# Mutating a nanobody against a ferredoxin

The target is a ferredoxin from Verrucomicrobiota.

Target sequence: MGLIFGDSNTNINGLNINFMADIANRYPENVTGKFYVDNQCIDCDLCRETAPDNFTRNDDGGYSYVYKQPTTPDEEARCKEAMEGCPVEAIGNNGP

Starting nanobody, numbered sequentially along the chain: QVQLQESGGGLVQPGGSLRLSCAASGDISKFYYEGWYRQSPGKQRELVATILRNGRTFHVYSVKGRFTISRENAKNAWYLQMNSLKPEDTGVYYCHALISFSRSSWGQGTQVTVSS

A model of the two together, with the target as the first chain:
């Protein structure tokens, strides 16, 4: 997962990479685990409404982050829904 | 099921303007967000702009300052005002809405062509 901007200015696959969450750009407040929010977040309220047990807002920074990884099948499903609904694809599931 | 219909595409010279409209068949006031995407020749579909339920907007860098998304809840419609158009803005523009957390809808697309 290298730096995308410098390598992909003319690559069609680079546009796809720019639309995916990048673990290297995740916010520091994300707790360890597969779900995370990266710095593409535009502070919409969707993920916090979809999975309120797992996502919260950094009020100072104006972005979302994962404060609790899902521990039940229902929480897992809601985190996946939050990830799929993000308009800027700022939520990933390939975290440590 | 909410249906979306785009209008306002066409052929325009560089530097010109167009206004795209998206009409929804239902009440948009409770949608999570509405947006515009585009697909240029030979490329994959990309986000252009989105407007959130709370009224905040986001525009991608390539259109910031030139395009403006807006919404009229009373008309169940949202718009993309496109100014200072460039040939690289050519493509099919789709309106999109996330209606609820598992349900979205896409329009059929409207062609925008910017050429002399």
């Amino acid at each position: 997962m290298g730096l995308i901007f410098g390598d992909s200015n003319t690559n069609i696959n680079g546009l796809n990479i720019n639309f995916m969450a990048d673990i290297a750009n995740r916010y520091p407040e994300n707790v360890t685990g597969k779900f995370y929010v990266d710095n593409q977040c535009i502070d919409c309220d969707l993920c916090r409404e979809t999975a309120p047990d797992n996502f919260t807002r950094n009020d100072d920074g104006g972005y979302s982050y994962v404060y609790k990884q899902p521990t039940t099948p229902d929480e897992e499903a809601r985190c996946k829904e939050a990830m799929e609904g993000c308009p800027v694809e700022a939520i990933g599931n390939n975290g440590p | 099921q909410v249906q979306l219909q785009e209008s306002g595409g066409g052929l325009v010279q560089p530097g010109g303007s167009l206004r795209l409209s998206c009409a929804a068949s239902g009440d948009i006031s409770k949608f999570y967000y509405e947006g515009w995407y585009r697909q240029s020749p030979g490329k994959q579909r990309e986000l252009v702009a989105t407007i959130l339920r709370n009224g905040r907007t986001f525009h991608v860098y390539s259109v910031k300052g030139r395009f403006t998304i807006s919404r009229e809840n009373a008309k169940n419609a949202w718009y993309l005002q496109m100014n200072s158009l460039k040939p690289e803005d050519t493509g099919v523009y789709y309106c999109h809405a996330l209606i609820s957390f598992s349900r979205s809808s896409w329009g059929q697309g409207t062609q925008v062509t910017v050429s002399s």

All structures and outcomes here are computed predictions that have not been checked by experiment.

## Mutant 1

Problem: The binder's Y32, in CDR1, rests against target L46, while its T50, in CDR2, grazes target I42 and P87. What follows from Y to F at position 32 and T to S at position 50?

Solution: Predicted affinity decreases, and the model finds no reliable binding mode. Either the lost hydroxyl or the lost methyl could be responsible. The starting design remains the parent.

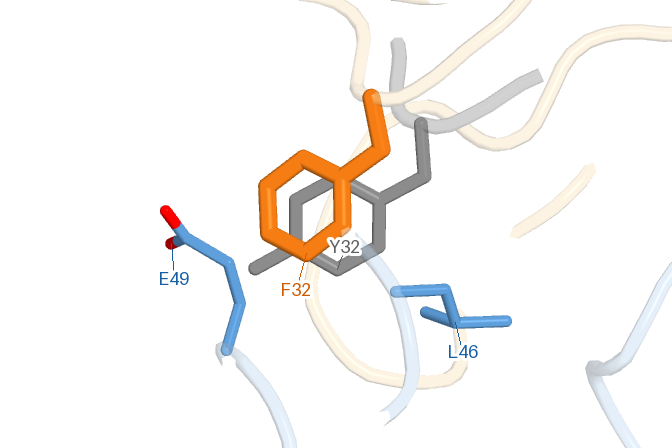
Y to F at position 32 near target L46 and E49, with the old side chain gray, the new one orange and target residues blue. Each close-up shows one of several predicted models, with close polar atoms joined by dashes; only those that persist from model to model count as bonds in the text.

## Mutant 2

Problem: Binder R56 hydrogen-bonds to the backbone of target I42 and D43. In CDR3, L98 contacts target G85 and S102 brushes target E81. How do R to L at position 56, L to S at position 98 and S to A at position 102 fare?

Solution: The set is computed to be unfavorable, leaving the placement uncertain. Leucine's side chain cannot replace arginine's hydrogen bonds, though any of the mutations may contribute.

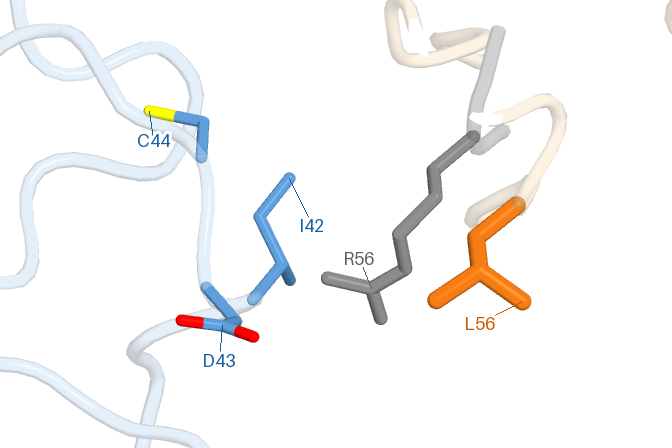
R to L at position 56, with target I42, D43 and C44.

## Mutant 3

Problem: Binder F58, in CDR2, lies against target I42 and V88, and binder L98 meets target G85. What happens with F to Y at position 58 and L to I at position 98?

Solution: These mutations are expected to hurt, and no convincing complex emerges. An added hydroxyl or an earlier branch in the side chain might disturb close packing.

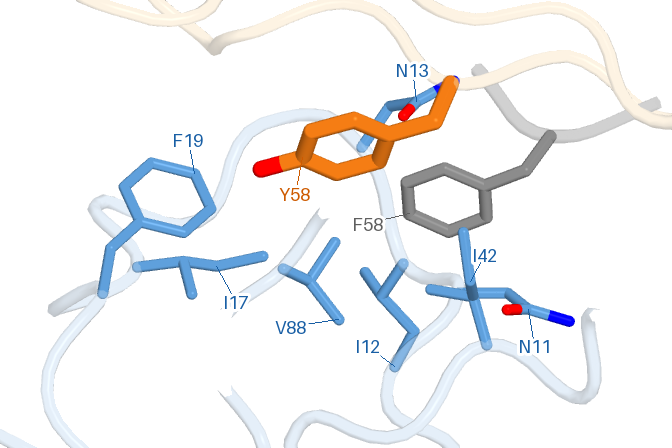
F to Y at position 58, with target residues including F19, I42 and V88.

## Mutant 4

Problem: Binder R53, in CDR2, forms a salt bridge with target E49. What is the effect of R to G at position 53?

Solution: Predicted affinity decreases, and the binder has no dependable position. Glycine removes the positive charge and loosens the backbone, so the salt bridge probably helps anchor this loop.

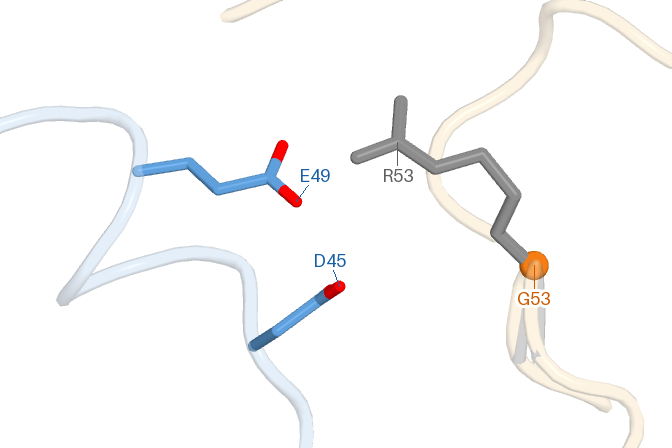
R to G at position 53, overlaid on the parent's pose, with target D45 and E49.

## Mutant 5

Problem: Binder F58 covers target I42 and V88, while binder F101, in CDR3, lies on target T50 and E81. What do F to A at position 58 and F to Y at position 101 do?

Solution: The pair is computed to be unfavorable, with no trustworthy pose. Removing the ring at 58 plausibly costs hydrophobic contact, but its effect is not isolated.

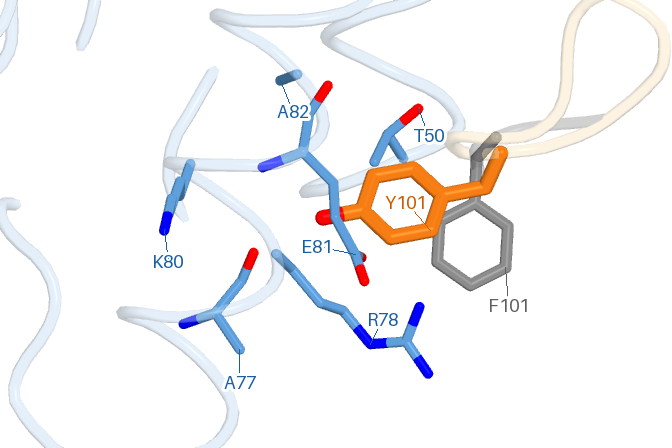
F to Y at position 101, overlaid on the parent's pose, with target residues including T50, R78 and E81.

## Mutant 6

Problem: Binder S102 makes only glancing contact with target E81. How does S to Y at position 102 affect binding?

Solution: It is expected to hurt, and the model cannot place the binder with confidence. A bulky ring may fit poorly here, although the parent's faint contact explains little.

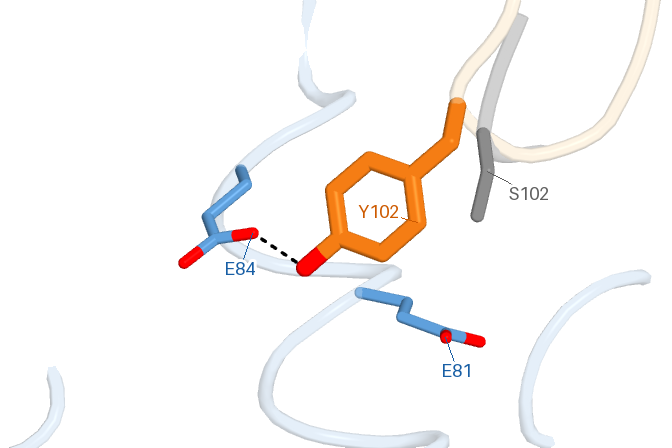
S to Y at position 102, with target E81 and E84.

## Mutant 7

Problem: Binder L52, in CDR2, sits against target I42 and C44. What results from L to A at position 52?

Solution: Predicted affinity increases, and this mutant becomes the parent. A52 touches the same residues, but the binder shifts. Its Y32 gains packing and a hydrogen bond with target E49, and its Y37 reaches target L15. Binder R56 loses its bonds to target I42 and D43, and binder E46 leaves target F19. The smaller side chain probably lets the binder settle more comfortably.

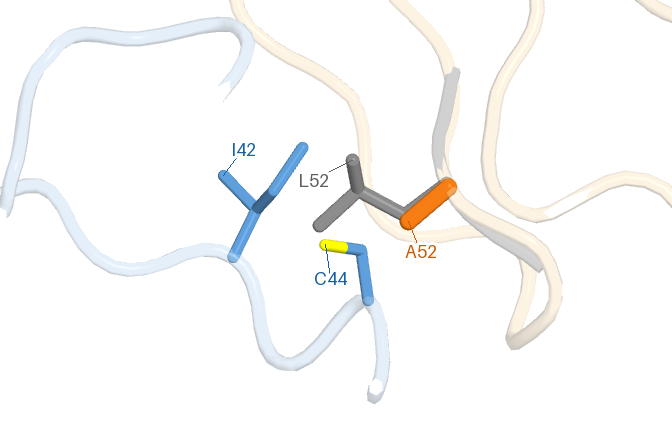
L to A at position 52, with the old binder overlaid on the new pose beside target I42 and C44.

## Mutant 8

Problem: Binder Y33, in CDR1, hydrogen-bonds to the backbone of target G85 and leans on target P87. How does Y to V at position 33 fare?

Solution: The mutation is computed to be unfavorable, and no reliable pose is found. Valine has neither the reach nor the hydroxyl for that bond, which likely explains the loss.

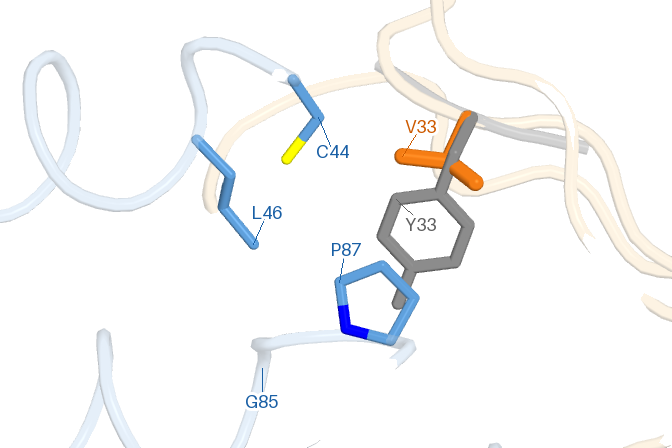
Y to V at position 33, with target C44, L46, G85 and P87.

## Mutant 9

Problem: In the current parent, binder L98 contacts target L46. What follows from L to Y at position 98?

Solution: This is expected to help, and the mutation is carried forward. Y98 spans target L46 and G85, and binder T50 now presses on target P87, although binder Y37 and W106 lose touch with target L15. A broad ring may suit the flat surface that a glycine leaves exposed.

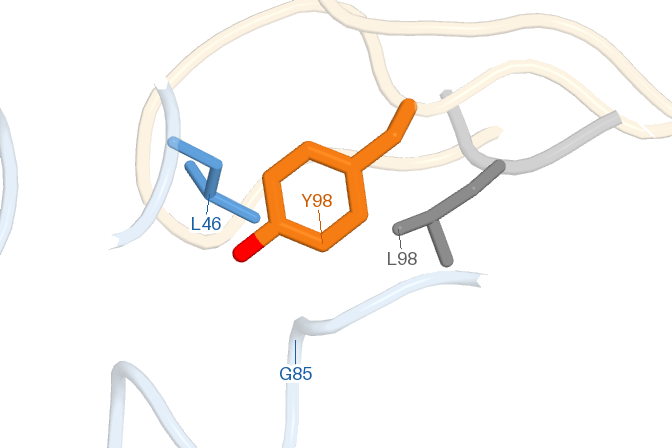
L to Y at position 98, with target L46 and G85.

## Mutant 10

Problem: Binder T57, in CDR2, skims target I42, and binder F101 rests on target T50 and E81. What happens with T to D at position 57 and F to R at position 101?

Solution: Predicted affinity increases, so both mutations enter the parent. R101 keeps those contacts and adds a salt bridge to target E81, despite approaching the like charge of target R78. Binder Y33 also gains target C44, while D57 stays peripheral. The salt bridge is a plausible cause, but neither mutation is tested alone.

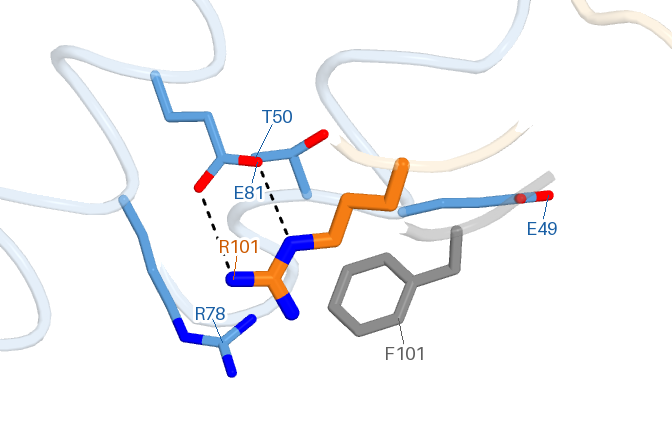
F to R at position 101, with target E49, T50, R78 and E81.

## Mutant 11

Problem: Binder F58 now lies against target V88. What is the effect of F to V at position 58?

Solution: The change is computed to be unfavorable. V58 still touches target V88, so the contacts alone do not explain the result. The smaller side chain may bury less hydrophobic surface.

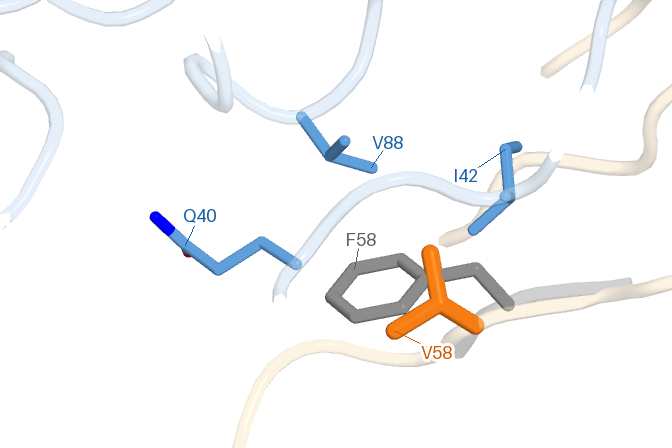
F to V at position 58, with target Q40, I42 and V88.

## Mutant 12

Problem: Binder T50 contacts target P87, binder N54 hydrogen-bonds to the backbone and side chain of target D43, and binder H96 has no steady partner. What do T to S at position 50, N to V at position 54 and H to L at position 96 do?

Solution: Predicted affinity decreases sharply. S50 adds a hydrogen bond to the backbone of target P87, V54 trades its bonds for packing on target C44 and D45, and L96 finds no partner. The pose shifts, and binder Y32 loses packing on target D45 and E49. Losing the bonds to D43 may matter, though the mutations cannot be separated.

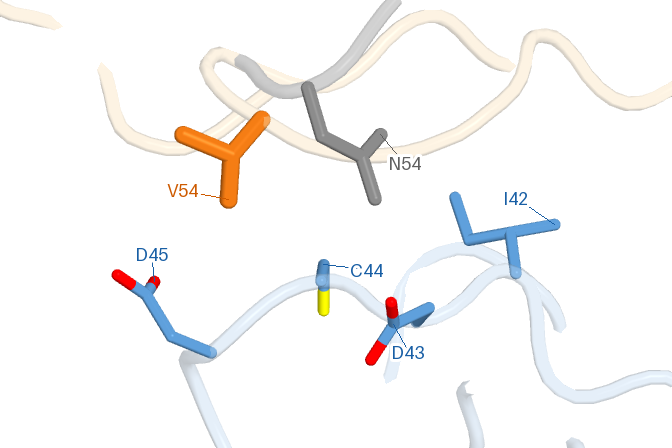
N to V at position 54, with target I42, D43, C44 and D45.

## Mutant 13

Problem: Binder R53 forms salt bridges with target D45 and E49, binder F58 touches target V88, and binder H96 makes no lasting contact. How do R to W at position 53, F to L at position 58 and H to R at position 96 fare?

Solution: They are expected to hurt badly, and no credible complex is modelled. Tryptophan, like glycine earlier, cannot balance the acidic pair, but the other mutations may share the blame.

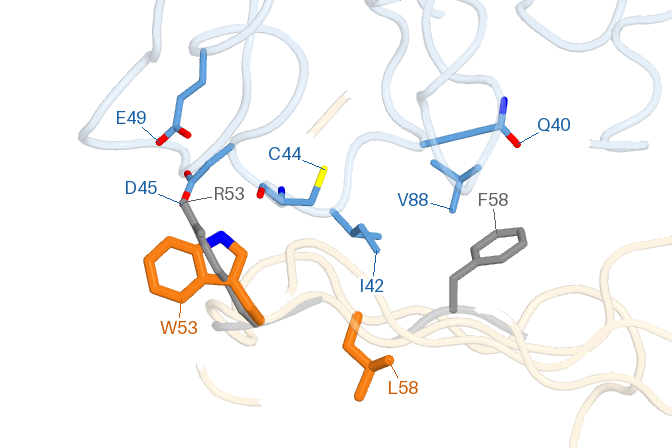
R to W at position 53 and F to L at position 58, overlaid on the parent's pose, with target residues including D45, E49 and V88.

## Mutant 14

Problem: Binder R56 touches target I42 and hydrogen-bonds to the backbone of target G62. Binder D57 grazes target I42, and binder R101 contacts target T50 and pairs with E81, close to R78. What results from R to N at position 56, D to T at position 57 and R to V at position 101?

Solution: The combination is computed to be favorable and becomes the parent. N56 packs against target I42 and bonds to its backbone, the restored T57 stays marginal, and V101 rests on target E49 and T50. The salt bridge to E81 is evidently dispensable. Relief from repulsion by target R78 could contribute, as could the new hydrogen bond.

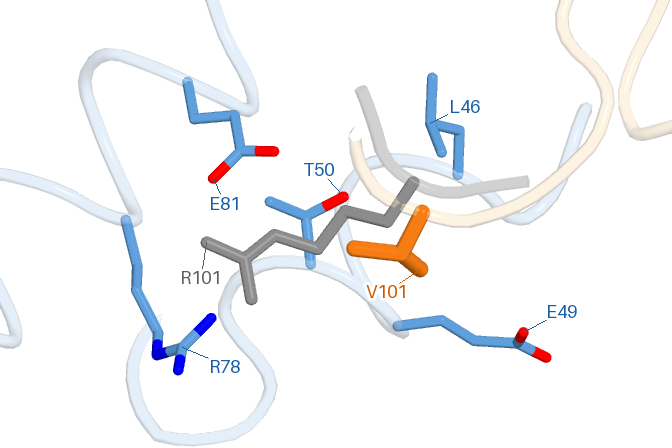
R to V at position 101, with target L46, E49, T50, R78 and E81.

## Mutant 15

Problem: Binder Y32 covers target D45, L46 and E49, hydrogen-bonding to E49. Binder Y33 contacts target C44 and P87 and bonds to the G85 backbone, while binder A52 meets target I42 and C44. What follows from Y to F at position 32, Y to G at position 33 and A to V at position 52?

Solution: Predicted affinity decreases steeply. F32 keeps its packing without the hydrogen bond, G33 has no steady contact, and V52 keeps the same neighbors in a shifted pose. Stripping away Y33 is a likely cause, though not an isolated one.

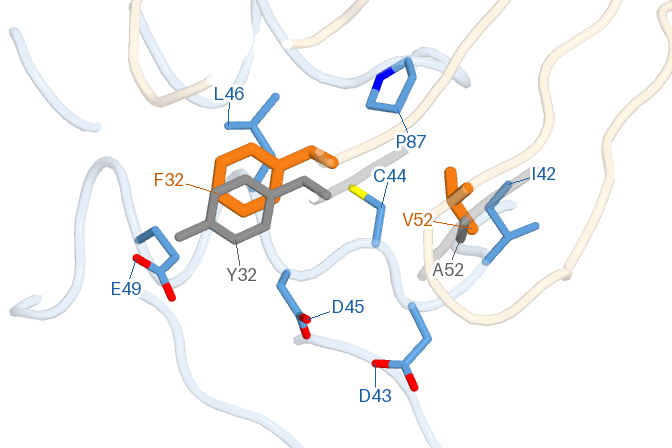
Y to F at position 32 and A to V at position 52, with target residues including I42, C44, L46 and E49.

## Mutant 16

Problem: The ring of binder Y33 lies on target C44 and P87, and its hydroxyl bonds to the backbone of target G85. What does Y to F at position 33 do?

Solution: It is computed to be strongly unfavorable. F33 preserves both packing contacts and loses only the hydrogen bond, which suggests that the hydroxyl is central to this interface.

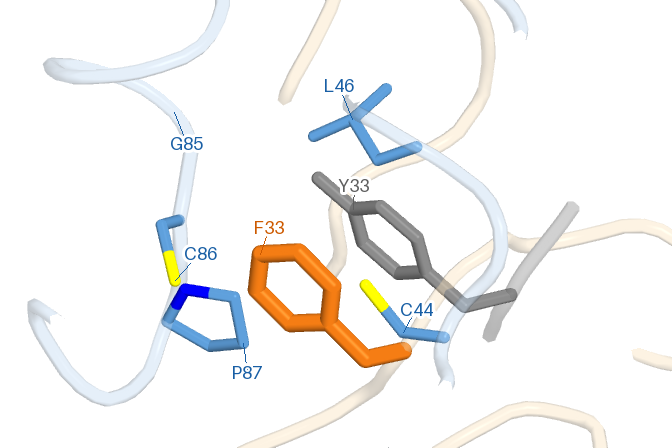
Y to F at position 33, with target C44, L46, G85, C86 and P87.

## Mutant 17

Problem: Binder Y33 still engages target C44, G85 and P87. How does Y to L at position 33 fare?

Solution: The mutation is expected to hurt greatly. L33 touches target C44, L46 and P87 but cannot bond to G85. The pose shifts, separating binder T50 from target P87 and binder Y98 from target G85, and breaking a hydrogen bond between binder S102 and target E81. Hydrophobic contact apparently cannot replace the hydroxyl.

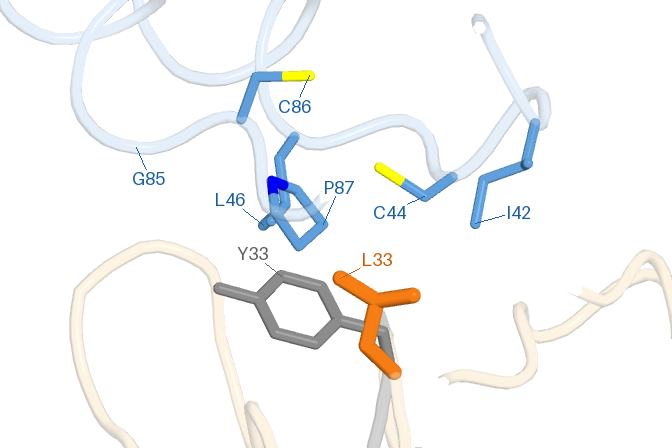
Y to L at position 33, with target residues including C44, L46, G85 and P87.

## Mutant 18

Problem: Binder Y98 spans target L46 and G85. What is the effect of Y to M at position 98?

Solution: Predicted affinity is essentially unchanged, and the parent keeps Y98. M98 retains target L46 but loses G85, so that contact seems optional. A long side chain against L46 may be enough.

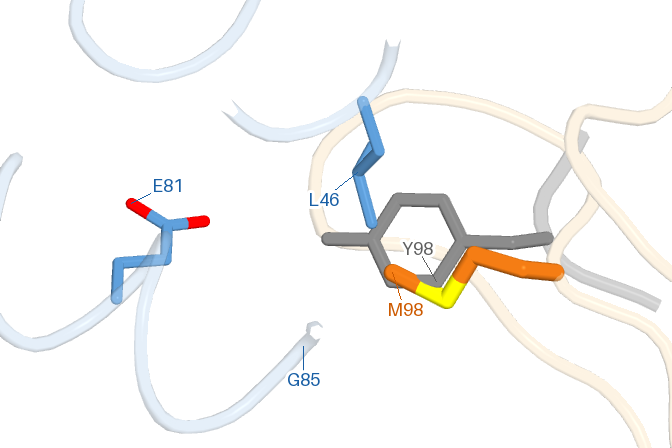
Y to M at position 98, with target L46, E81 and G85.

## Mutant 19

Problem: Binder F58 contacts target V88, and binder S102 hydrogen-bonds to target E81 through both backbone and side chain. What happens with F to Y at position 58 and S to Y at position 102?

Solution: Predicted affinity decreases. In a shifted pose, Y58 stays on target V88, while Y102 merely rests against target E81. The lost hydrogen bonds may be responsible, and tyrosine at 102 is also unfavorable alone in mutant 6.

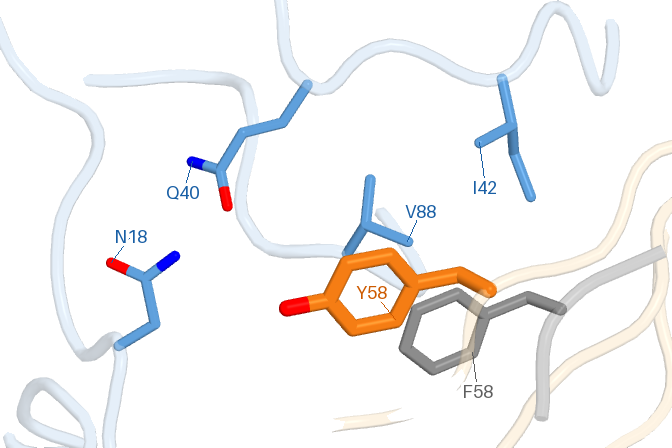
F to Y at position 58, with target N18, Q40, I42 and V88.

## What the target wants from a binder

The best design is mutant 14, with a confidently modelled interface and far higher predicted affinity than the start. It carries L to A at position 52, R to N at position 56, L to Y at position 98 and F to V at position 101.

Final sequence: QVQLQESGGGLVQPGGSLRLSCAASGDISKFYYEGWYRQSPGKQRELVATIARNGNTFHVYSVKGRFTISRENAKNAWYLQMNSLKPEDTGVYYCHAYISVSRSSWGQGTQVTVSS

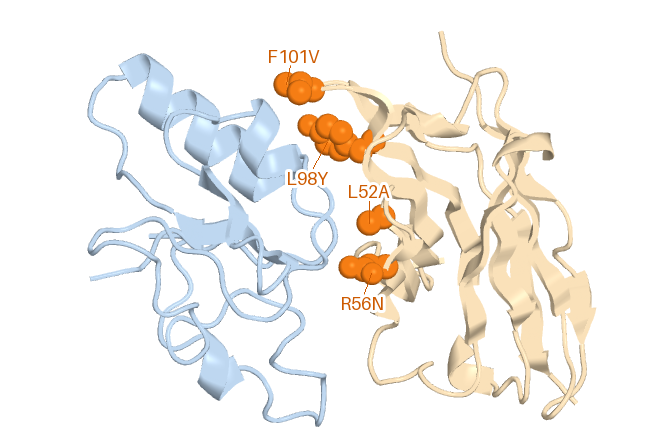
The final complex, with the target pale blue, the binder pale orange and side chains that differ from the start as orange spheres.

The predictions most clearly favor binder Y33, with its hydroxyl reaching the backbone of target G85, and R53, with its positive charge facing target D45 and E49. They prefer small alanine at 52 against target I42 and C44, phenylalanine at 58 on target V88, and tyrosine or methionine at 98 on target L46.

With less direct evidence, they favor hydrogen-bonding side chains along the target's acidic residues and backbone: binder Y32 to E49, N54 to D43, N56 to I42 and S102 to E81. Valine serves at binder position 101, beside target E49 and T50.

The predictions argue against removing the hydroxyl at 33 or the charge at 53, shrinking the side chain at 58, and placing a bulky ring at 102.